Biochemist: The target is a STAS/SEC14 domain-containing protein from Corallincola.

Target sequence: MEQHGEYSIQCQGRILLVDAKGPWNEELIVSYKADMLAVIRELSPNPWACIIIVHGTGLMTPEAEKEMASLVKMRKALGLTSTAMVTGDTAVKSIVRAQFERVYCGAGINYCFCDTQAQAYEWLASIGFERERVS

Starting minibinder sequence: SKANLRKNIKGLKEVKADSKKDIVKYKKALPKYKAKLARAKKEGASKEAIDETQNKVKAIIRRIASNKEDLAEAILFIKIFKKELAQ

Structural biologist: Every structure and binding outcome here is a prediction drawn from models of the target with its binder, not a measurement.

Biochemist: The first trial is Asp51Glu, at a position in the binder's second helix with no lasting contact with the target. How does it compare with the baseline, meaning the best design so far?

Structural biologist: It ranks about the same, so the starting design remains the baseline. Glutamate also stays clear of the target, although binder Arg62 now rests against target Glu26. Keeping the charge at a position outside the interface probably changes little.

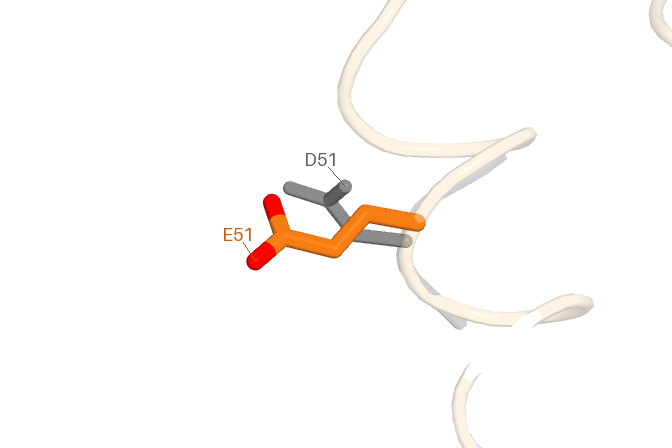
Asp51Glu, with the old side chain gray and the new one orange; target residues, blue in these close-ups, are too distant to appear here. Each close-up shows one of several predicted models, with close polar atoms joined by dashes; some don't hold up in repeat predictions, and the text doesn't count them.

Biochemist: Binder Glu69, in the same helix, forms a salt bridge with target Lys33. What does Glu69Pro do?

Structural biologist: The variant is expected to be a weaker binder. Proline makes no consistent contact, so the bridge is gone. It also lacks the backbone amide hydrogen that a helix needs, and distortion may matter more than the lost charge.

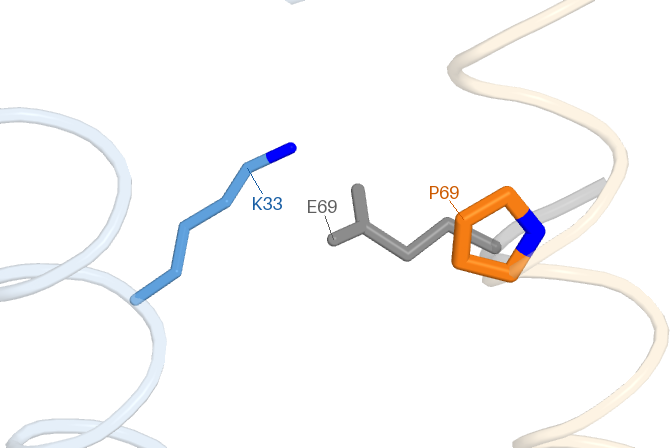
Glu69Pro beside target Lys33.

Biochemist: Near the end of that helix, Glu84 only grazes target Pro45. And Glu84Val?

Structural biologist: That ranks far worse. Valine loses the faint contact, which hardly explains so large an effect. Its branched side chain suits helices less well, so the cause might lie within the binder.

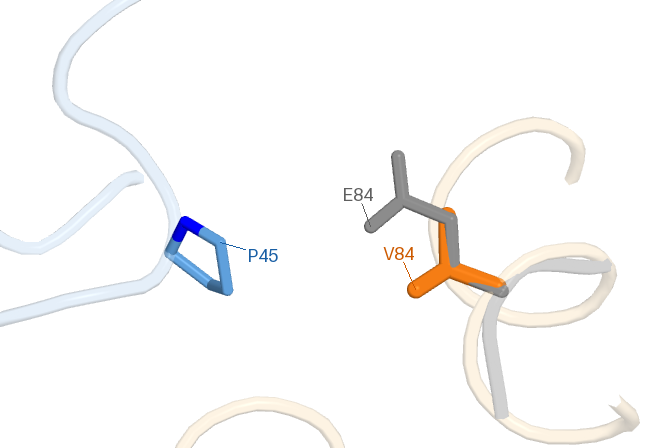
Glu84Val near target Pro45.

Biochemist: Next come Asn4Lys and Arg63Ala together. Asn4, in the binder's first helix, rests on target Pro45 and hydrogen-bonds to Asn46. Arg63, in the second, lies against target Lys66 and Glu67 and forms a salt bridge with the latter.

Structural biologist: The pair is predicted to diminish binding. Lys4 merely brushes the target's Pro45 to Pro47 loop, and Ala63 has only a backbone hydrogen bond to Glu67. Binder Asn8 and Ser66 lose hydrogen bonds, while binder Lys25 approaches the like-charged target Lys66. Both replaced positions give up packing, so either could be responsible.

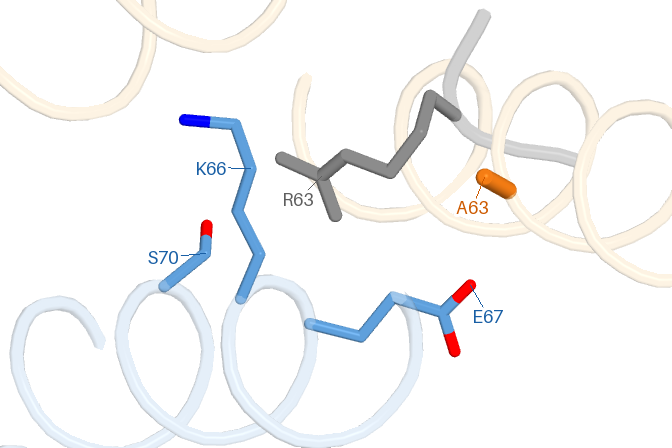
Arg63Ala with target Lys66, Glu67 and Ser70.

Biochemist: Binder Ala74, in the second helix, is just within reach of target Met74. How does Ala74Met fare?

Structural biologist: It ranks worse. The methionines do nestle together, but binder Ser66 loses its hydrogen bond to target Glu67. The added bulk may shift the helix enough to outweigh the new contact.

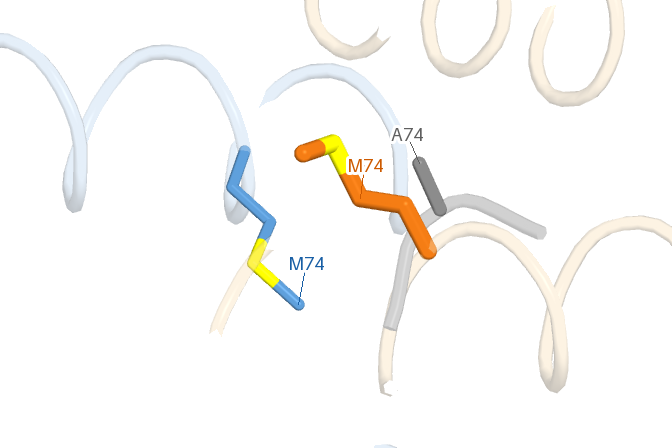
Ala74Met facing target Met74.

Biochemist: What about Arg62Leu? In the baseline, that second-helix arginine makes only glancing contact with target Glu67.

Structural biologist: The prediction is for a much weaker binder. Leucine finds no regular partner. The old contact seems too slight to account for this, but a long, positive side chain may suit the nearby acidic surface in a way leucine cannot.

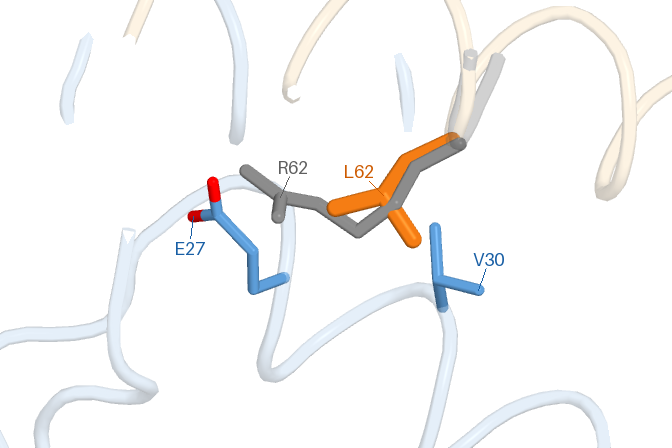
Arg62Leu with target Glu27 and Val30, the old binder superimposed on the new pose.

Biochemist: Its neighbor Arg63 has that packing against target Lys66 and Glu67, plus the salt bridge. What happens with Arg63Leu?

Structural biologist: This is predicted to boost binding, and it becomes the baseline. Leucine lies across target Glu63, Lys66 and Glu67. Binder Lys56 now meets target Glu63 and binder Arg62 meets Glu26, though Arg62 also nears the positive Lys33 and binder Phe81 leaves Pro45. Charged side chains have hydrocarbon stems, and covering those seems more useful here than the salt bridge. Alanine would have been too short for that.

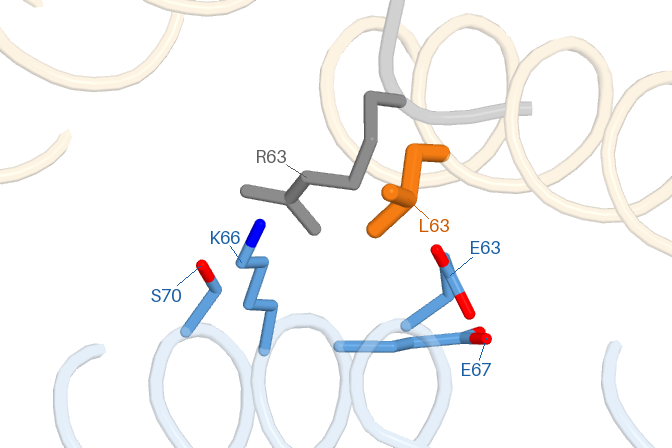
Arg63Leu among target Glu63, Lys66, Glu67 and Ser70.

Biochemist: In the first helix, binder Leu12 sits against target Ala77 and Leu78. What is the outcome of Leu12Arg?

Structural biologist: It ranks far worse. The model cannot place this variant on the target reliably, so I can't describe new contacts. Forcing a long, charged side chain onto a hydrophobic patch is the likely problem.

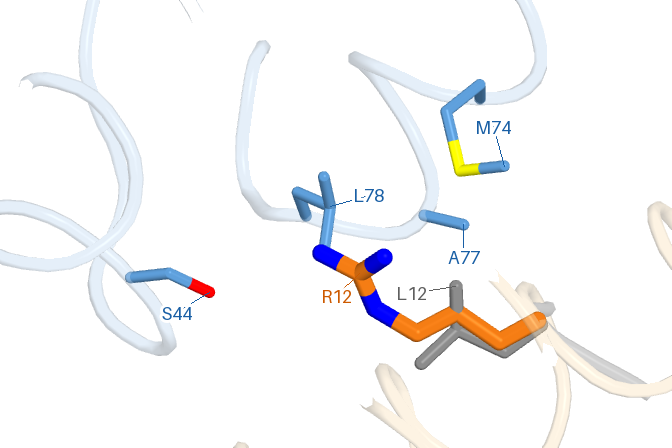
Leu12Arg superimposed on the earlier design's pose, with target Ser44, Met74, Ala77 and Leu78.

Biochemist: In this baseline, second-helix Asp70 forms a salt bridge with target Lys33. How about Asp70Ser?

Structural biologist: A weaker binder is expected. Serine only skims target Met74, and binder Arg62 loses its packing and salt bridge with target Glu26, although binder Phe81 regains Pro45. The cost may come from loosening that wider network of charges as well as the local bridge.

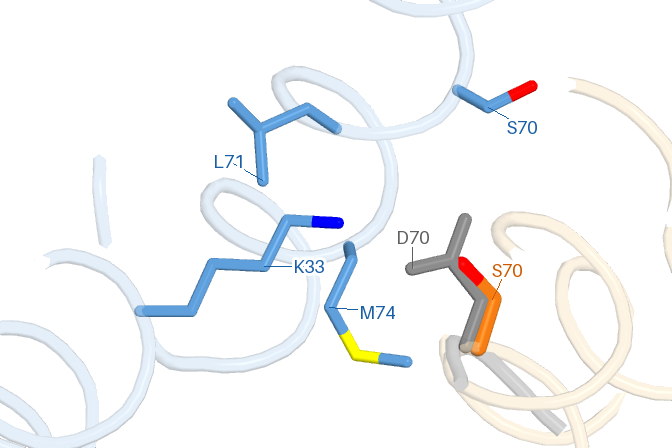
Asp70Ser with target Lys33, Ser70, Leu71 and Met74.

Biochemist: Now Asn8Ser with Ile80Gln. Asn8, in the first helix, hydrogen-bonds to the backbone of target Pro45 and contacts Pro45, Ala77 and Leu78. Ile80, in the second, scarcely reaches target Arg41.

Structural biologist: The combination ranks better, and both replacements enter the baseline. Ser8 hydrogen-bonds to the backbone of target Ala77, while Gln80 has no persistent contact. Binder Glu73 gains a salt bridge to target Arg41, binder Phe81 reaches Ser44, and binder Asp70 trades its Lys33 bridge for contact with Met74. The smaller serine may let the helices settle more snugly, but neither replacement can be credited alone.

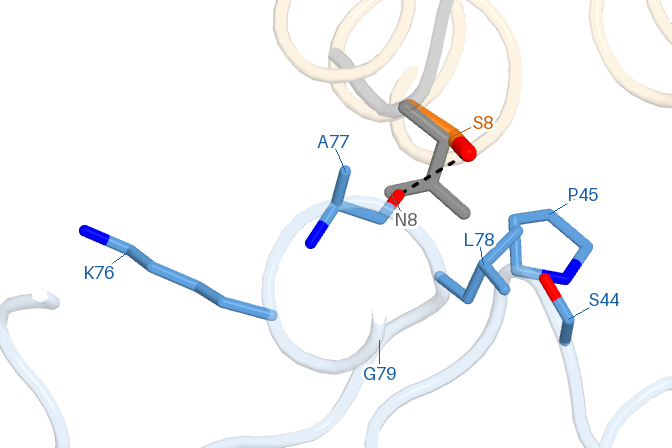
Asn8Ser with target Ser44, Pro45 and Lys76 through Gly79.

Biochemist: Binder Phe77, in the second helix, covers target Leu37, Arg41 and Leu78. What does Phe77Leu give?

Structural biologist: Predicted binding is essentially unchanged, so the baseline stays. Leucine keeps Arg41 and Leu78 but misses Leu37, and binder Ser1 and Phe81 lose contacts with the target's loop. A smaller hydrophobic side chain apparently suffices here.

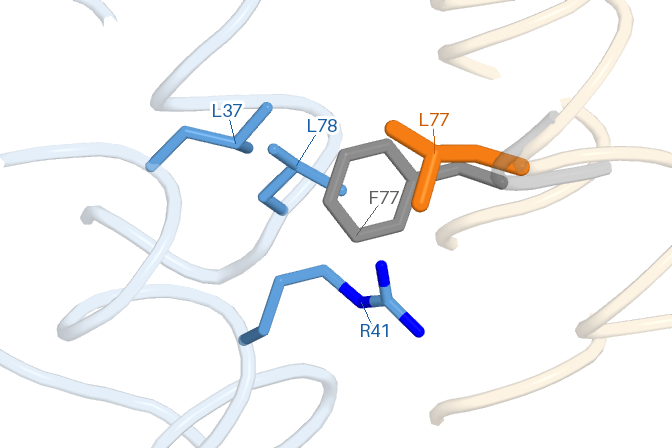
Phe77Leu against target Leu37, Arg41 and Leu78.

Biochemist: Back to binder Ala74 and its marginal contact with target Met74, this time with Ala74Asp.

Structural biologist: It ranks level with the baseline and isn't kept. Aspartate leans against target Met74, as binder Phe77 now does, while binder Asp70 recovers its bridge to Lys33 and Val15 reaches target Lys73. Since methionine ranks worse here, size may matter more than polarity.

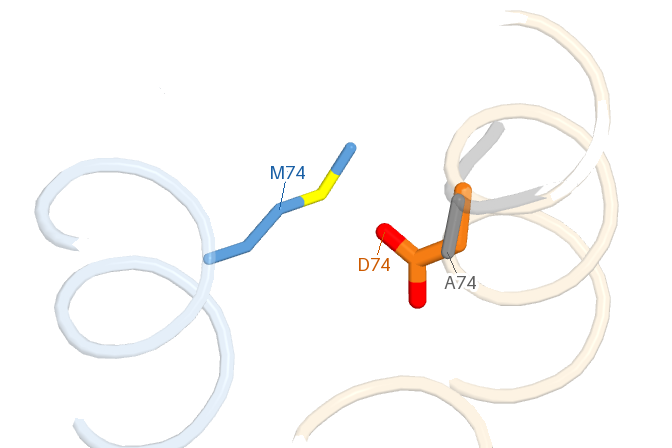
Ala74Asp next to target Met74.

Biochemist: Ala59, in the binder's second helix, touches target Glu63. And Ala59Leu?

Structural biologist: That is predicted to diminish binding. Leucine still touches Glu63, but binder Lys56 loses its salt bridge to that residue and binder Leu63 loses contact with it. Binder Arg62 also stops resting on target Glu26. The larger side chain probably crowds out its neighbors.

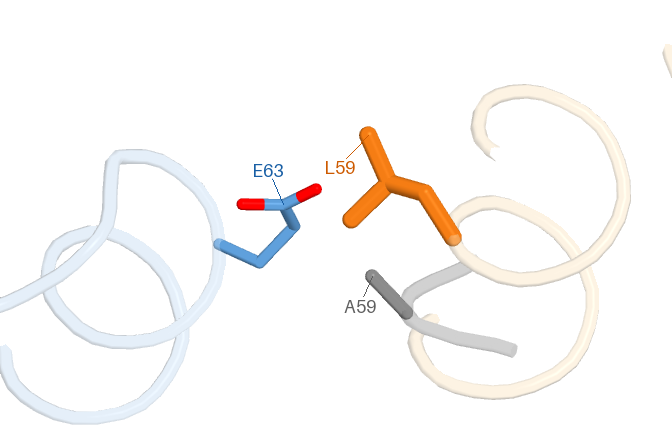
Ala59Leu beside target Glu63.

Biochemist: Consider Leu5Trp with Glu73Tyr. Leu5, in the first helix, lies on target Pro45. Glu73, in the second, contacts target Leu37 and forms a salt bridge with Arg41.

Structural biologist: The ranking hardly moves, and the baseline stands. Trp5 keeps Pro45, and Tyr73 keeps Leu37 without the bridge. Binder Asp70 switches from target Met74 back to Lys33, while binder Glu69 nears the like-charged Glu26 and Glu67. The rings seem to fit without adding much, though opposing effects could be canceling.

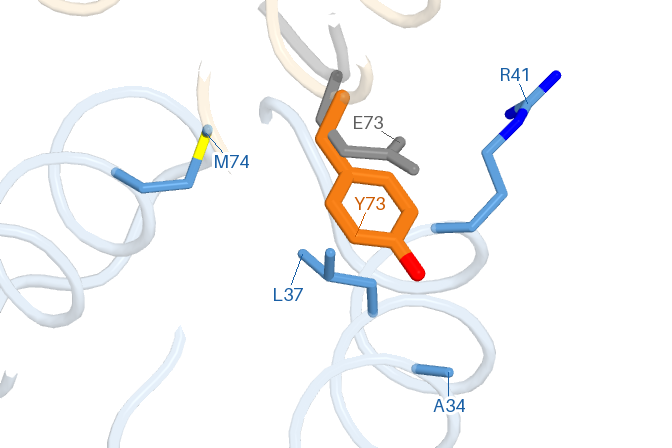
Glu73Tyr with target Ala34, Leu37, Arg41 and Met74.

Biochemist: What of Ser8Glu with Phe77Arg? Binder Ser8 hydrogen-bonds to the backbone of target Ala77, and binder Phe77 spans Leu37, Arg41 and Leu78.

Structural biologist: Together they are predicted to diminish binding sharply. Glu8 contacts target Pro45 and Leu78 and hydrogen-bonds to the backbone of Gly79. Arg77 keeps Leu78 but puts its positive charge near target Arg41, and binder Ser1, Arg62 and Ser66 lose interactions. Repulsion and the burial of charge around Leu78 are both plausible, but the replacements' effects can't be separated.

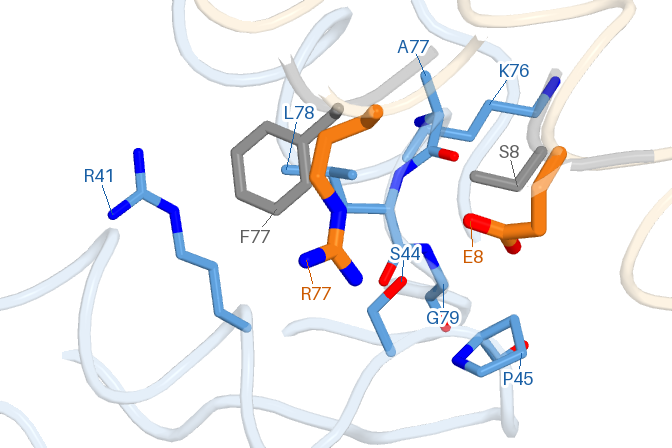
Ser8Glu and Phe77Arg with target Arg41, Ser44, Pro45 and Lys76 through Gly79.

Biochemist: Asn4Asp and Ala17Val both lie in the binder's first helix. Asn4 touches target Pro45 and hydrogen-bonds to Asn46, while Ala17 has no regular contact.

Structural biologist: The variant is expected to bind about as well as the baseline, which is retained. Asp4 preserves both interactions, probably because it is so similar in shape, and Val17 stays off the target. Binder Ser1 loses its hydrogen bond and Glu69 its bridge to target Lys33. That hints that the bridge is dispensable, and that the earlier proline hurts through the helix.

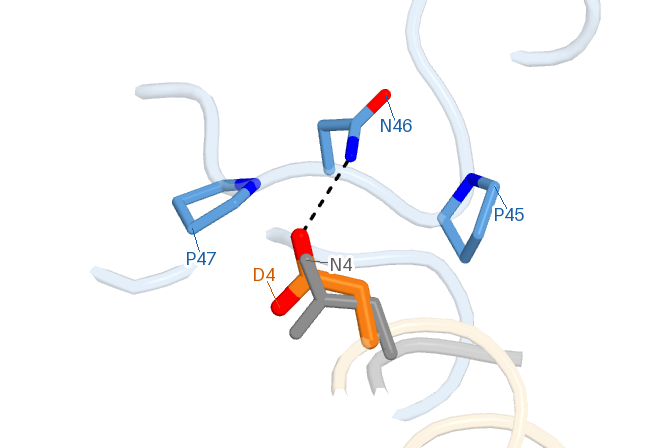
Asn4Asp at target Pro45, Asn46 and Pro47.

Biochemist: Next is Ser1Lys with Arg62Leu. Ser1, at the binder's tip, makes a backbone hydrogen bond to target Asn46. Arg62 now rests on target Glu26 and forms salt bridges with Glu26 and Glu67.

Structural biologist: This ranks worse. Lys1 only brushes Asn46, Leu62 again finds no partner, and binder Glu73 loses its bridge to target Arg41. Arg62Leu is the likelier cause, since it ranks far worse alone in the starting design.

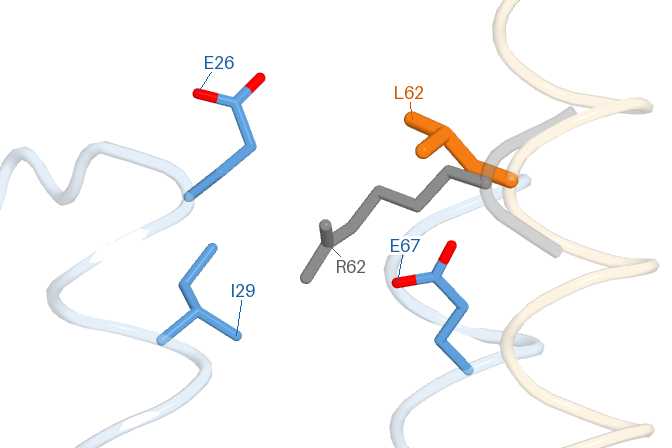
Arg62Leu with target Glu26, Ile29 and Glu67.

Biochemist: And Phe77Met, where the binder's ring meets target Leu37, Arg41 and Leu78?

Structural biologist: No appreciable change is predicted, so phenylalanine stays. Like leucine, methionine keeps Arg41 and Leu78 and gives up Leu37. This again suggests that the position needs a hydrophobic side chain, though not necessarily an aromatic one.

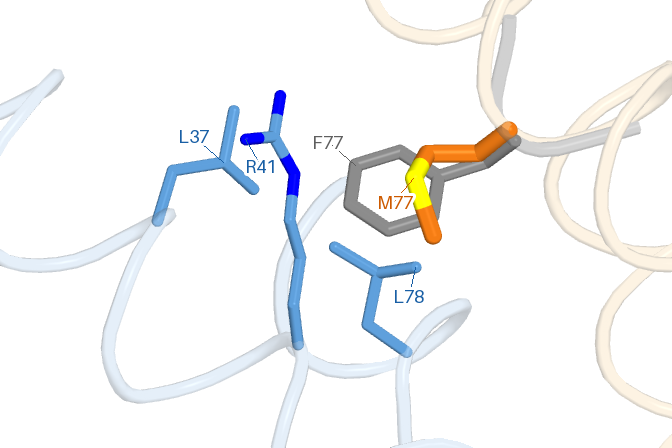
Phe77Met against target Leu37, Arg41 and Leu78.

Biochemist: What about Arg62Asp with Ala74Tyr? Binder Arg62 bridges target Glu26 and Glu67, and binder Ala74 just reaches target Met74.

Structural biologist: A far weaker binder is expected. Asp62 makes no lasting contact. Tyr74 lies against target Met74, while binder Val15 shifts from that residue to Lys73, and binder Leu63 and Ser66 lose some packing. An acid facing glutamates and extra bulk at position 74 could both contribute.

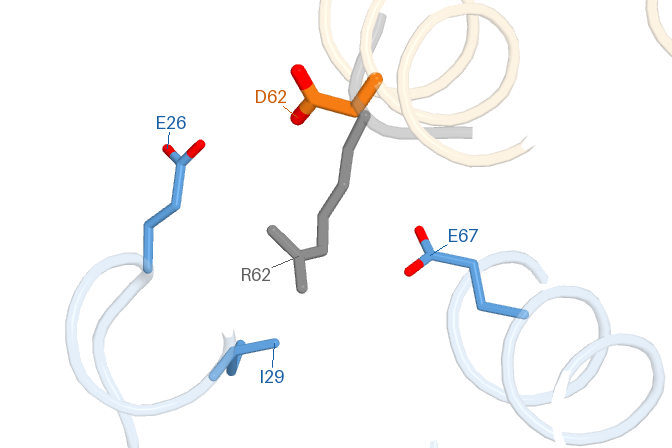
Arg62Asp with target Glu26, Ile29 and Glu67.

Biochemist: Which design comes out best overall?

Structural biologist: The one carrying Arg63Leu, Asn8Ser and Ile80Gln. It ranks far better than the start, and its interface is predicted with confidence.

Final sequence: SKANLRKSIKGLKEVKADSKKDIVKYKKALPKYKAKLARAKKEGASKEAIDETQNKVKAIIRLIASNKEDLAEAILFIKQFKKELAQ

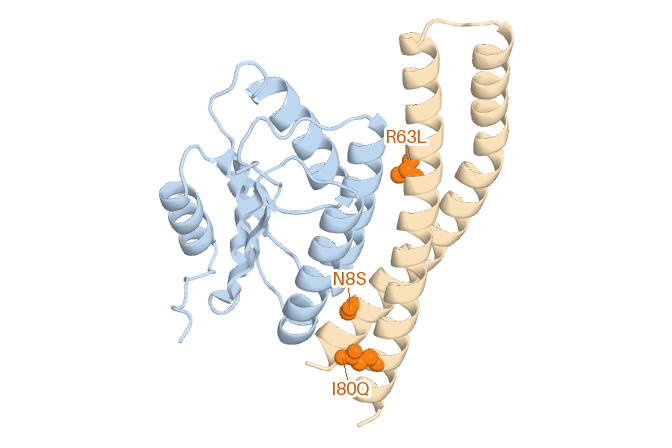
The final complex, with the target pale blue, the binder pale orange and side chains that differ from the start shown as orange spheres.

Biochemist: So what does this target want from a binder?

Structural biologist: The predictions favor hydrophobic cover for the patch around target Leu78, supplied by binder Leu12 and Phe77, with leucine or methionine also acceptable at 77. Binder Val15 covers target Met74, and Leu5 and Phe81 meet Pro45. Small polar residues suit the rim: asparagine or aspartate at binder position 4, and serine at 8, which is supported only in combination with Gln80.

At the more charged end, they favor binder Arg62 reaching target Glu26 and Glu67, and Leu63 lying over the stems of target Glu63, Lys66 and Glu67. Binder position 59 does better small, and position 70 does better as aspartate than serine. Individual salt bridges from binder positions 69 and 73 appear less critical.

They argue against arginine at binder position 12, charges at 8 and 77 together, bulk at 59 or 74, proline within the second helix and the loss of Arg62. They also favor keeping binder Glu84 over valine, even though its contacts don't reveal why.